The target is BRCA1-associated RING domain protein 1 from Geodia barretti.

Target sequence: MQCQQWCNTRPALSRLIQLLSCPLCDSLMSDPCVLNNCNHHFCRRCIEWSISEKQASCPICLLPAWAKDVKSDRQIGTVIGCVSSMDSHILQGDDMEVLFLIL

Starting antibody Fv, numbered sequentially along each chain: VH: QVQLQQSGAELVRPGTSVKISCKASGYTFTTRGMGWVKQRPGHGLEWIGDIYPNNGDTNYNEKFKGKATLTADTSSSTAYMQLSSLTSEDSAVYFCATRVLALSYWGQGTTLTVSS VL: DIQMTQSSSSFSVSLGDRTTITCKASEDIKKEVAWFQQKPGNAPRLLISGNFRRRTGVPSRFSGSGSGKDYTLSITSLQTEDVATYYCQQFYSYPFTFGGGTKLEIK

Here is the predicted structure of the unmutated complex.
């Protein structure tokens, strides 16, 4: 039974996926970026669209933000990669032992 | 969490105008665009246009210029679409949807019937 | 305007089967394609956004692929709740345009 192996991990992973999701597109961030002044995170494509096309501010906190304030966050990108790999194996009911061998 | 509530069905006569509302909740209204889509049997889905409530910027499909007027009221978090000079070709279901690149959260639809 | 063509208007498929729905753009749309699911009486639901990103909460049996002008929505292990009409849409350039839709039915 899937729950016997992953009962406490599944809800925690789901919350982590939600926290790592872009607030503009509601998907795991692609090419994650941070706004320097407020440290909020978005997909590069989403935040660039928002700043350059609609308003020069953070979509979450409304502090001013310009294209130059958008910085890639490689560490978050790596974390998202790991989380995405775990989701494909763990949340599909795969063996924890197999996941450790792959990672 | 994000919800779009559209105004109710309308039955109207040709030559009149109608204004459909789309009230948003569960997000900061000025941070996402609002798109509008027409659906008729046999015609699929047609993008009418969108509005960005922060500054009122609009983009219209050329087919709907002069037919549709998009506005937004940030104080009530409500977007509007006015359709003018109604004909039977305007009978359809109309949807609002939030837009950041793609259309993401959709309203329930408003059925418009134009009949003599 | 960029035309989006879904060559099949309907399929009949068996539960548990894998199926694909195709969409062809008249120009390169750089993977800026979205896929929507619509059930009768309901609004469309976004499944897949640009660069084939699956929206949070959408089952993993849905996936998108393609490049250039040719795009595919795949559904593995078809479930009864997957019976719907599926639309592609390009959001690469204005005016945004939809494919004609593909209706999935159960055999």
């Amino acid at each position: 039974m899937q729950c016997q192996q992953w009962c406490n991990t599944r809800p925690a992973l789901s919350r982590l996926i939600q926290l790592l999701s872009c607030p503009l597109c509601d998907s795991l961030m692609s090419d994650p970026c941070v706004l320097n002044n407020c440290n909020h995170h978005f997909c590069r494509r989403c935040i660039e669209w928002s700043i350059s096309e609609k308003q020069a501010s953070c979509p979450i906190c409304l502090l001013p933000a310009w294209a130059k304030d958008v910085k890639s966050d490689r560490q978050i990108g790596t974390v998202i990669g790991c989380v995405s790999s775990m989701d494909s194996h763990i949340l599909q009911g795969d063996d924890m032992e197999v996941l450790f061998l792959i990672l | 969490q994000v919800q779009l509530q559209q105004s109710g069905a309308e039955l109207v006569r040709p030559g009149t105008s109608v204004k459909i509302s789309c009230k948003a909740s569960g997000y900061t209204f000025t941070t996402r665009g609002m798109g509008w889509v027409k659906q008729r049997p046999g015609h699929g889905l047609e993008w009418i246009g969108d509005i960005y409530p922060n500054n009122g910027d609009t983009n219209y499909n050329e087919k709907f210029k002069g037919k549709a007027t998009l506005t937004a009221d940030t104080s009530s978090s409500t977007a509007y679409m006015q359709l003018s000079s109604l004909t039977s070709e305007d009978s359809a279901v109309y949807f609002c949807a939030t837009r950041v690149l793609a259309l993401s959260y959709w309203g329930q639809g408003t059925t418009l019937t134009v009949s003599s | 305007d960029i035309q989006m063509t879904q060559s099949s208007s309907s399929f009949s498929v068996s539960l548990g089967d894998r199926t694909t729905i195709t969409c062809k753009a008249s120009e390169d749309i750089k993977k800026e394609v979205a896929w929507f699911q619509q059930k009768p009486g309901n609004a469309p639901r976004l499944l897949i956004s640009g660069n084939f990103r699956r929206r949070t909460g959408v089952p993993s049996r849905f996936s998108g692929s393609g490049s250039g002008k040719d795009y595919t929505l795949s559904i593995t292990s078809l479930q009864t709740e997957d019976v719907a009409t599926y639309y592609c849409q390009q959001f690469y350039s204005y005016p945004f345009t939809f494919g004609g839709g593909t209706k999935l039915e159960i055999k």

All structures and effects on binding described here are computed, not measured.

## Variant 1

VH Y52F, VH N55L and VL R55G together are predicted to be severely damaging. No reliable complex emerges, so the new contacts are unknown. In the starting design, VH Y52 rests against target Q55, VH N55 grazes target K54, and VL R55 forms a salt bridge with target D26. Glycine cannot make that bridge, a plausible cost.

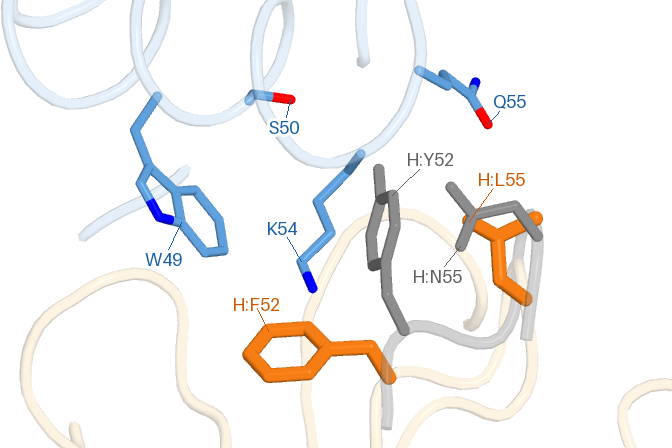
VH Y52F and N55L near target W49, K54 and Q55, with old side chains gray, new ones orange and target residues blue. Only one of the repeated predictions is pictured each time, with dashes for its possible hydrogen bonds; the discussion ignores those that don't recur across predictions.

## Variant 2

Combining VH T31L, R32H, V100T and L101K is predicted to be very damaging, again without a dependable structure. Histidine is a poor substitute for VH R32's salt bridge to target D26. In CDR-H3, polar side chains replace two that lie against target C46 and W49, and the lysine may be repelled by target R45.

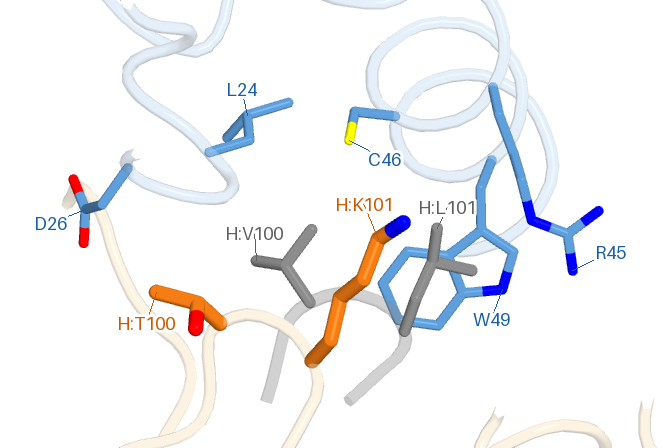
VH L101K and V100T beside target L24, R45, C46 and W49.

## Variant 3

VH L101F with VL T56F is predicted to be advantageous, and this becomes the parent sequence. VH F101 covers target R45, C46 and W49, as leucine did. In CDR-L2, VL F56 gives up threonine's hydrogen bond to target S21 but lies against target Q18 and D26, keeping a backbone hydrogen bond to the latter. Broad aromatic surfaces may suit both sites, though their contributions cannot be separated.

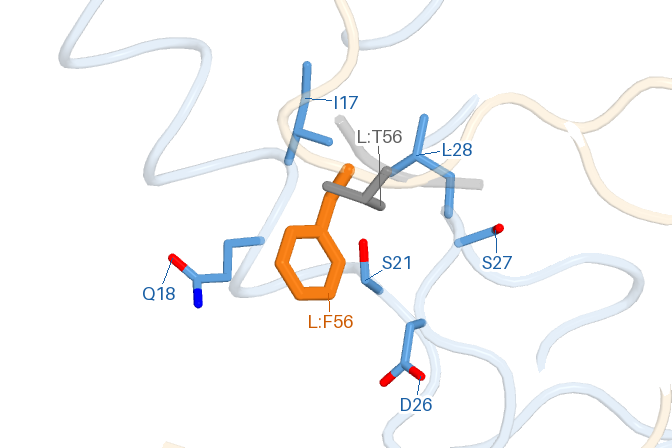
VL T56F near target Q18, S21 and D26.

## Variant 4

Adding VH Y52N while reverting VH F101L and VL F56T is predicted to be damaging. VH 52 only brushes target W49 either way. VH L101 loses contact with that tryptophan, and VL T56 trades packing on target Q18 for a hydrogen bond to S21. This fits the idea that the phenylalanine pair helps.

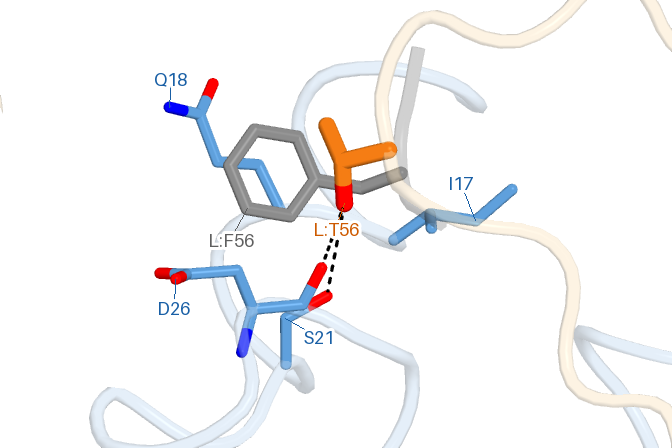
VL F56T near target Q18, S21 and D26.

## Variant 5

The prediction for VL S49V, R53T and R54Y is heavily damaging, with no trustworthy binding mode. Framework residue VL S49 scarcely reaches the target, whereas VL R53 lies along target S27 and S30 and VL R54 pairs with target D87. Losing two long, charged side chains may undermine CDR-L2's hold.

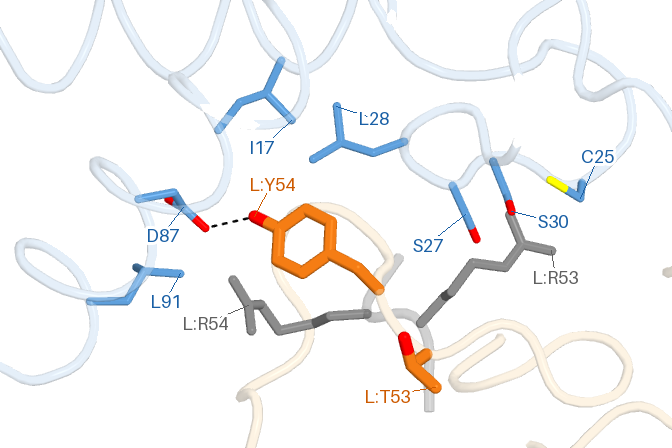
VL R54Y and R53T near target S27, S30 and D87.

## Variant 6

VH T28N, T31S, R32K and V100F are jointly predicted to be advantageous, and all enter the parent sequence. VH F100 extends valine's contacts with target L24 and W49 to C46 and S50, probably filling this largely hydrophobic patch better. VH K32 retains the salt bridge to target D26 and adds a hydrogen bond to the L24 backbone. VH N28 gains one to the backbone of target P59, against which VH S31 still rests.

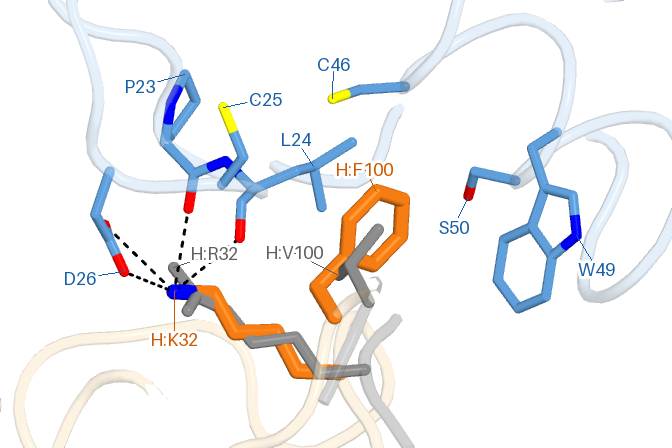
VH V100F and R32K among target P23, L24, D26, C46, W49 and S50.

## Variant 7

Introducing VH N54W, VH F100T and VL F56T is predicted to be damaging. VH W54 exchanges a hydrogen bond to the target K54 backbone for packing on W49 and Q55. Both threonines find hydrogen bonds, but VH T100 no longer reaches target S50, and VL T56 leaves target Q18 and D26. The new bonds apparently do not repay these losses.

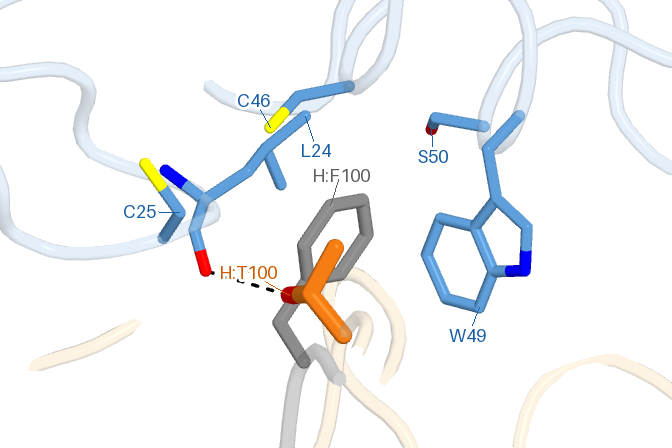
VH F100T beside target L24, C46, W49 and S50.

## Variant 8

VL E32S plus R54Y is predicted to be strongly damaging. Two salt bridges disappear, VL E32 to target R45 and VL R54 to target D87, along with VL R54's backbone hydrogen bond to target S27. Neither replacement makes much contact, suggesting that at least one original residue matters.

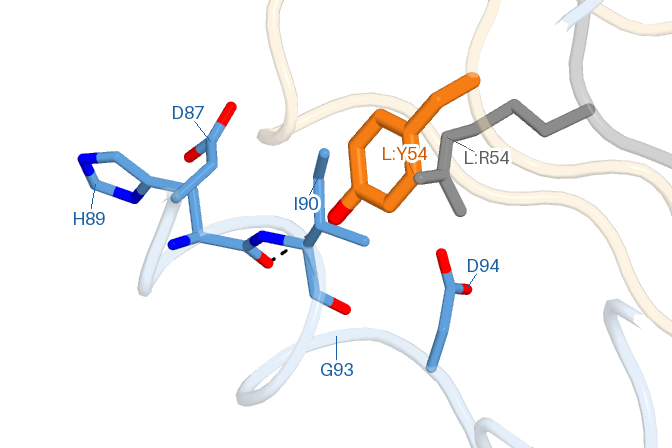
VL R54Y near target D87, H89 and I90.

## Variant 9

In CDR-H3, VH S104E and Y105R are predicted to be damaging. VH R105 gains a salt bridge to target D26, as does VL R55, but VH K32 loses its own. Glutamate also removes VH S104's hydrogen bond to D26 and brings like charges close, which may outweigh the gains.

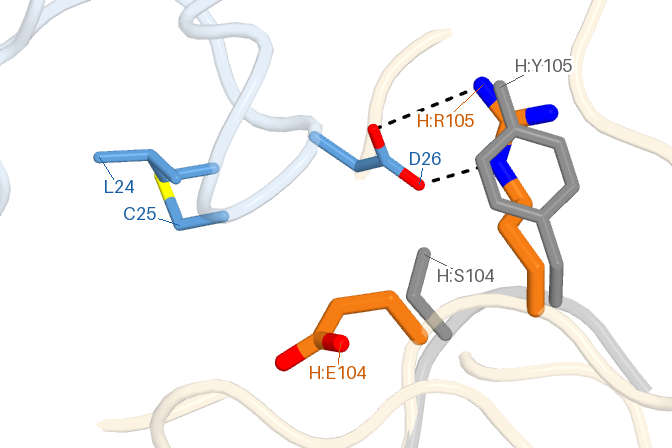
VH S104E and Y105R beside target L24, C25 and D26.

## Variant 10

A severely damaging effect is predicted for VH Y52T, F100N and Y105K with VL S49R. The complex cannot be modelled with confidence. Three aromatic rings are removed, from VH 52 against target W49 and K54, VH 100 on the L24 patch, and VH 105 against target D26. Lost packing is a likely explanation.

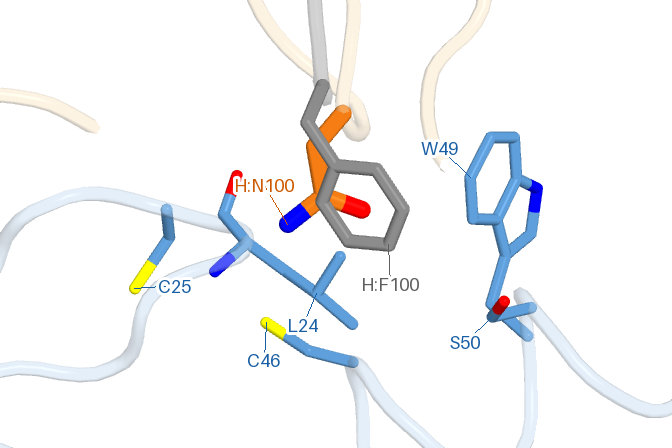
VH F100N near target L24, C46, W49 and S50.

## Variant 11

VH K32I, Y52A and Y105W with VL R53K are predicted to be very damaging, leaving no credible pose. Isoleucine cannot reproduce VH K32's salt bridge to target D26 or its hydrogen bonds to the P23 and L24 backbone. Even the conservative lysine might miss VL R53's bond to the target L28 backbone.

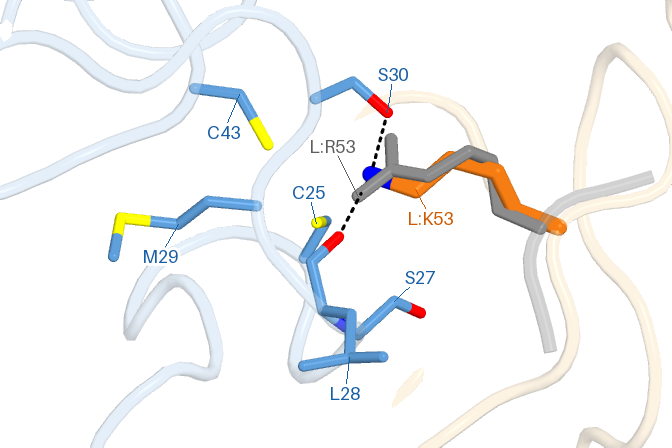
VL R53K near target S27, L28 and S30.

## Variant 12

Pairing VH F100Y with VL R53N, R54K and F56L is predicted to be strongly damaging. VH Y100 keeps most of its packing and adds hydrogen bonds to the backbone of target C46 and S50. CDR-L2, however, loses its bonds to target D26, S27, L28 and D87, making that loop the likelier cause.

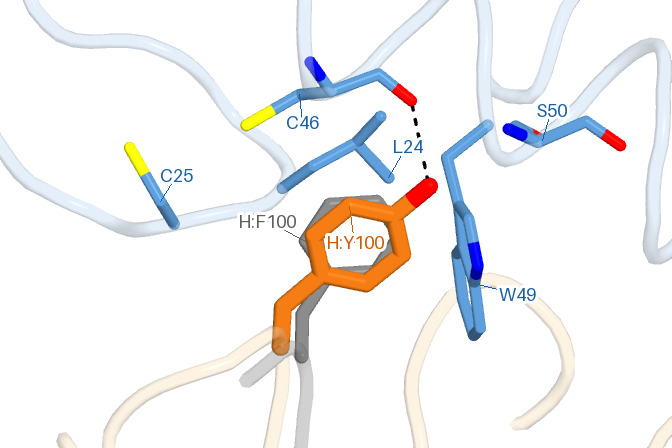
VH F100Y beside target L24, C46, W49 and S50.

## Variant 13

The reversions VH N28T, VH F100V and VL F56T are predicted to be damaging. VH T28 preserves the hydrogen bond to target P59, pointing suspicion at the other two. VH V100 falls short of target C46 and S50, while VL T56 bonds to target S21 and L28 but relinquishes Q18 and D26.

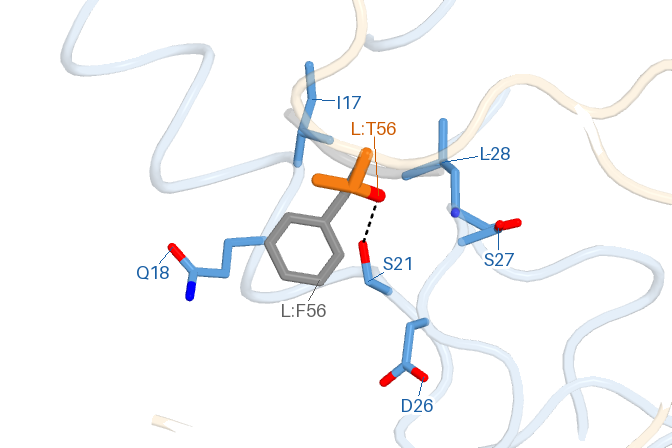
VL F56T near target Q18, S21, D26 and L28.

## Variant 14

Together, VH S31I, Y52R, F100M and F101W are predicted to be heavily damaging. VH I31, M100 and W101 all pack extensively, so packing does not readily explain the result. Possible costs are the hydrogen bonds lost from VH K32 to target P23 and from VH N54 to target K54, and an arginine close to that positively charged lysine.

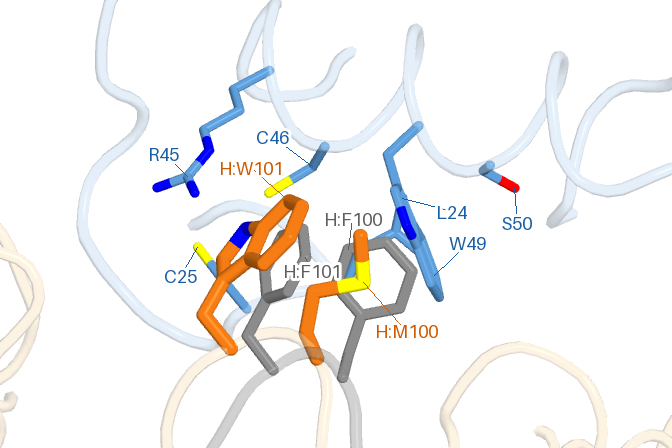
VH F100M and F101W near target L24, R45, C46 and W49.

## Variant 15

For VH N28D and F100E with VL S49L and F56L, the predicted effect is severely damaging, and no convincing complex forms. Glutamate at VH 100 would put a charge on the nonpolar surface of target L24 and W49, near acidic D26. That is a plausible cause, though three other substitutions accompany it.

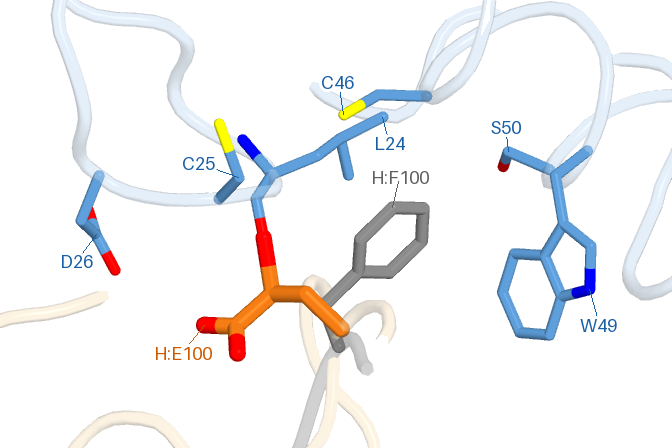
VH F100E near target L24, D26, C46 and W49.

## Variant 16

VH Y52R, VH S104G and VL R53Y are predicted to be very damaging. VH R52 forms a salt bridge with target E53 but leaves K54, to which VH N54 also loses its hydrogen bond. VH G104 drops serine's bond to target D26. VL Y53 shifts from target S27 and L28 to S30 and R45, and VL F56 loses packing on target S21 and D26, suggesting a disturbed CDR-L2.

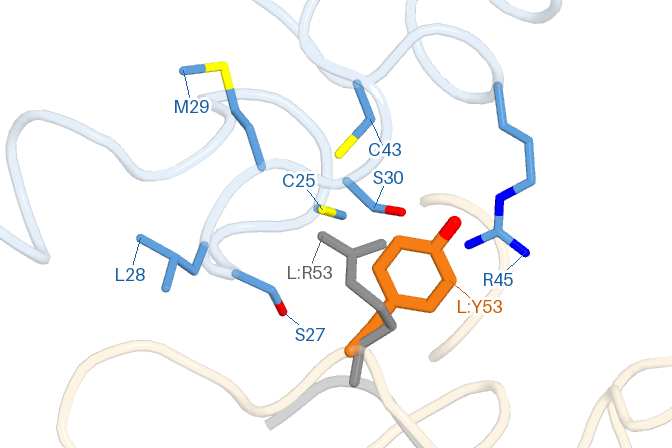
VL R53Y near target S27, L28, S30 and R45.

## Variant 17

The combination of VH Y52E, VH S104G and VL Y94P is predicted to be advantageous and becomes the parent sequence. VH E52 replaces tyrosine's packing with a salt bridge to target K54, a charge match that may explain the gain. Elsewhere, VH T30 gains a hydrogen bond to target Q55, and VL R55 a salt bridge to target D26. Neither VH G104 nor VL P94 makes steady contact, so their roles are unclear, but glycine alone is unlikely to explain variant 16.

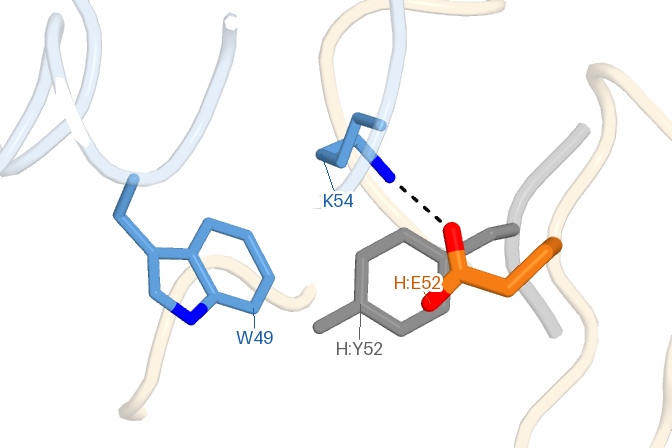
VH Y52E beside target W49 and K54.

## The resulting design

Variant 17 is the best overall, with a confidently modelled interface and a large predicted advantage over the start. It carries VH T28N, T31S, R32K, Y52E, V100F, L101F and S104G, plus VL T56F and Y94P.

Final sequence: VH: QVQLQQSGAELVRPGTSVKISCKASGYNFTSKGMGWVKQRPGHGLEWIGDIEPNNGDTNYNEKFKGKATLTADTSSSTAYMQLSSLTSEDSAVYFCATRFFALGYWGQGTTLTVSS VL: DIQMTQSSSSFSVSLGDRTTITCKASEDIKKEVAWFQQKPGNAPRLLISGNFRRRFGVPSRFSGSGSGKDYTLSITSLQTEDVATYYCQQFYSPPFTFGGGTKLEIK

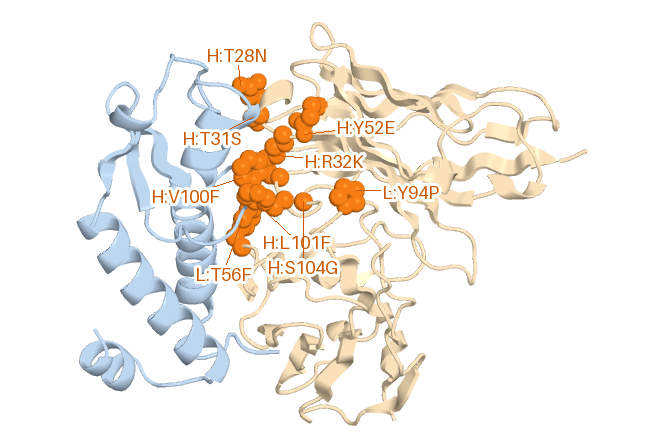
The final complex, with the target pale blue, the binder pale orange and side chains that differ from the start as orange spheres.

## What this target asks of a binder

The predictions favor phenylalanines at VH 100 and 101, covering the target surface formed by L24, R45, C46, W49 and S50, and another at VL 56 against target Q18, S21 and D26. Around these they favor complementary charges, with VH K32 and VL R55 facing target D26, VH E52 facing target K54, and VL E32 facing target R45. VH Y105 also packs against target D26. VL R53 and R54 hold the target's S27 and L28, while small polar residues at VH 28, 30, 31 and 54 meet target K54, Q55 and P59.

The predictions argue against small or charged replacements for VH F100, arginine at VH 52, acid at VH 104, and removing the CDR-L2 arginines. Since every variant combines substitutions, these preferences are inferences from patterns, and an added contact is best judged alongside whatever its neighbors lose.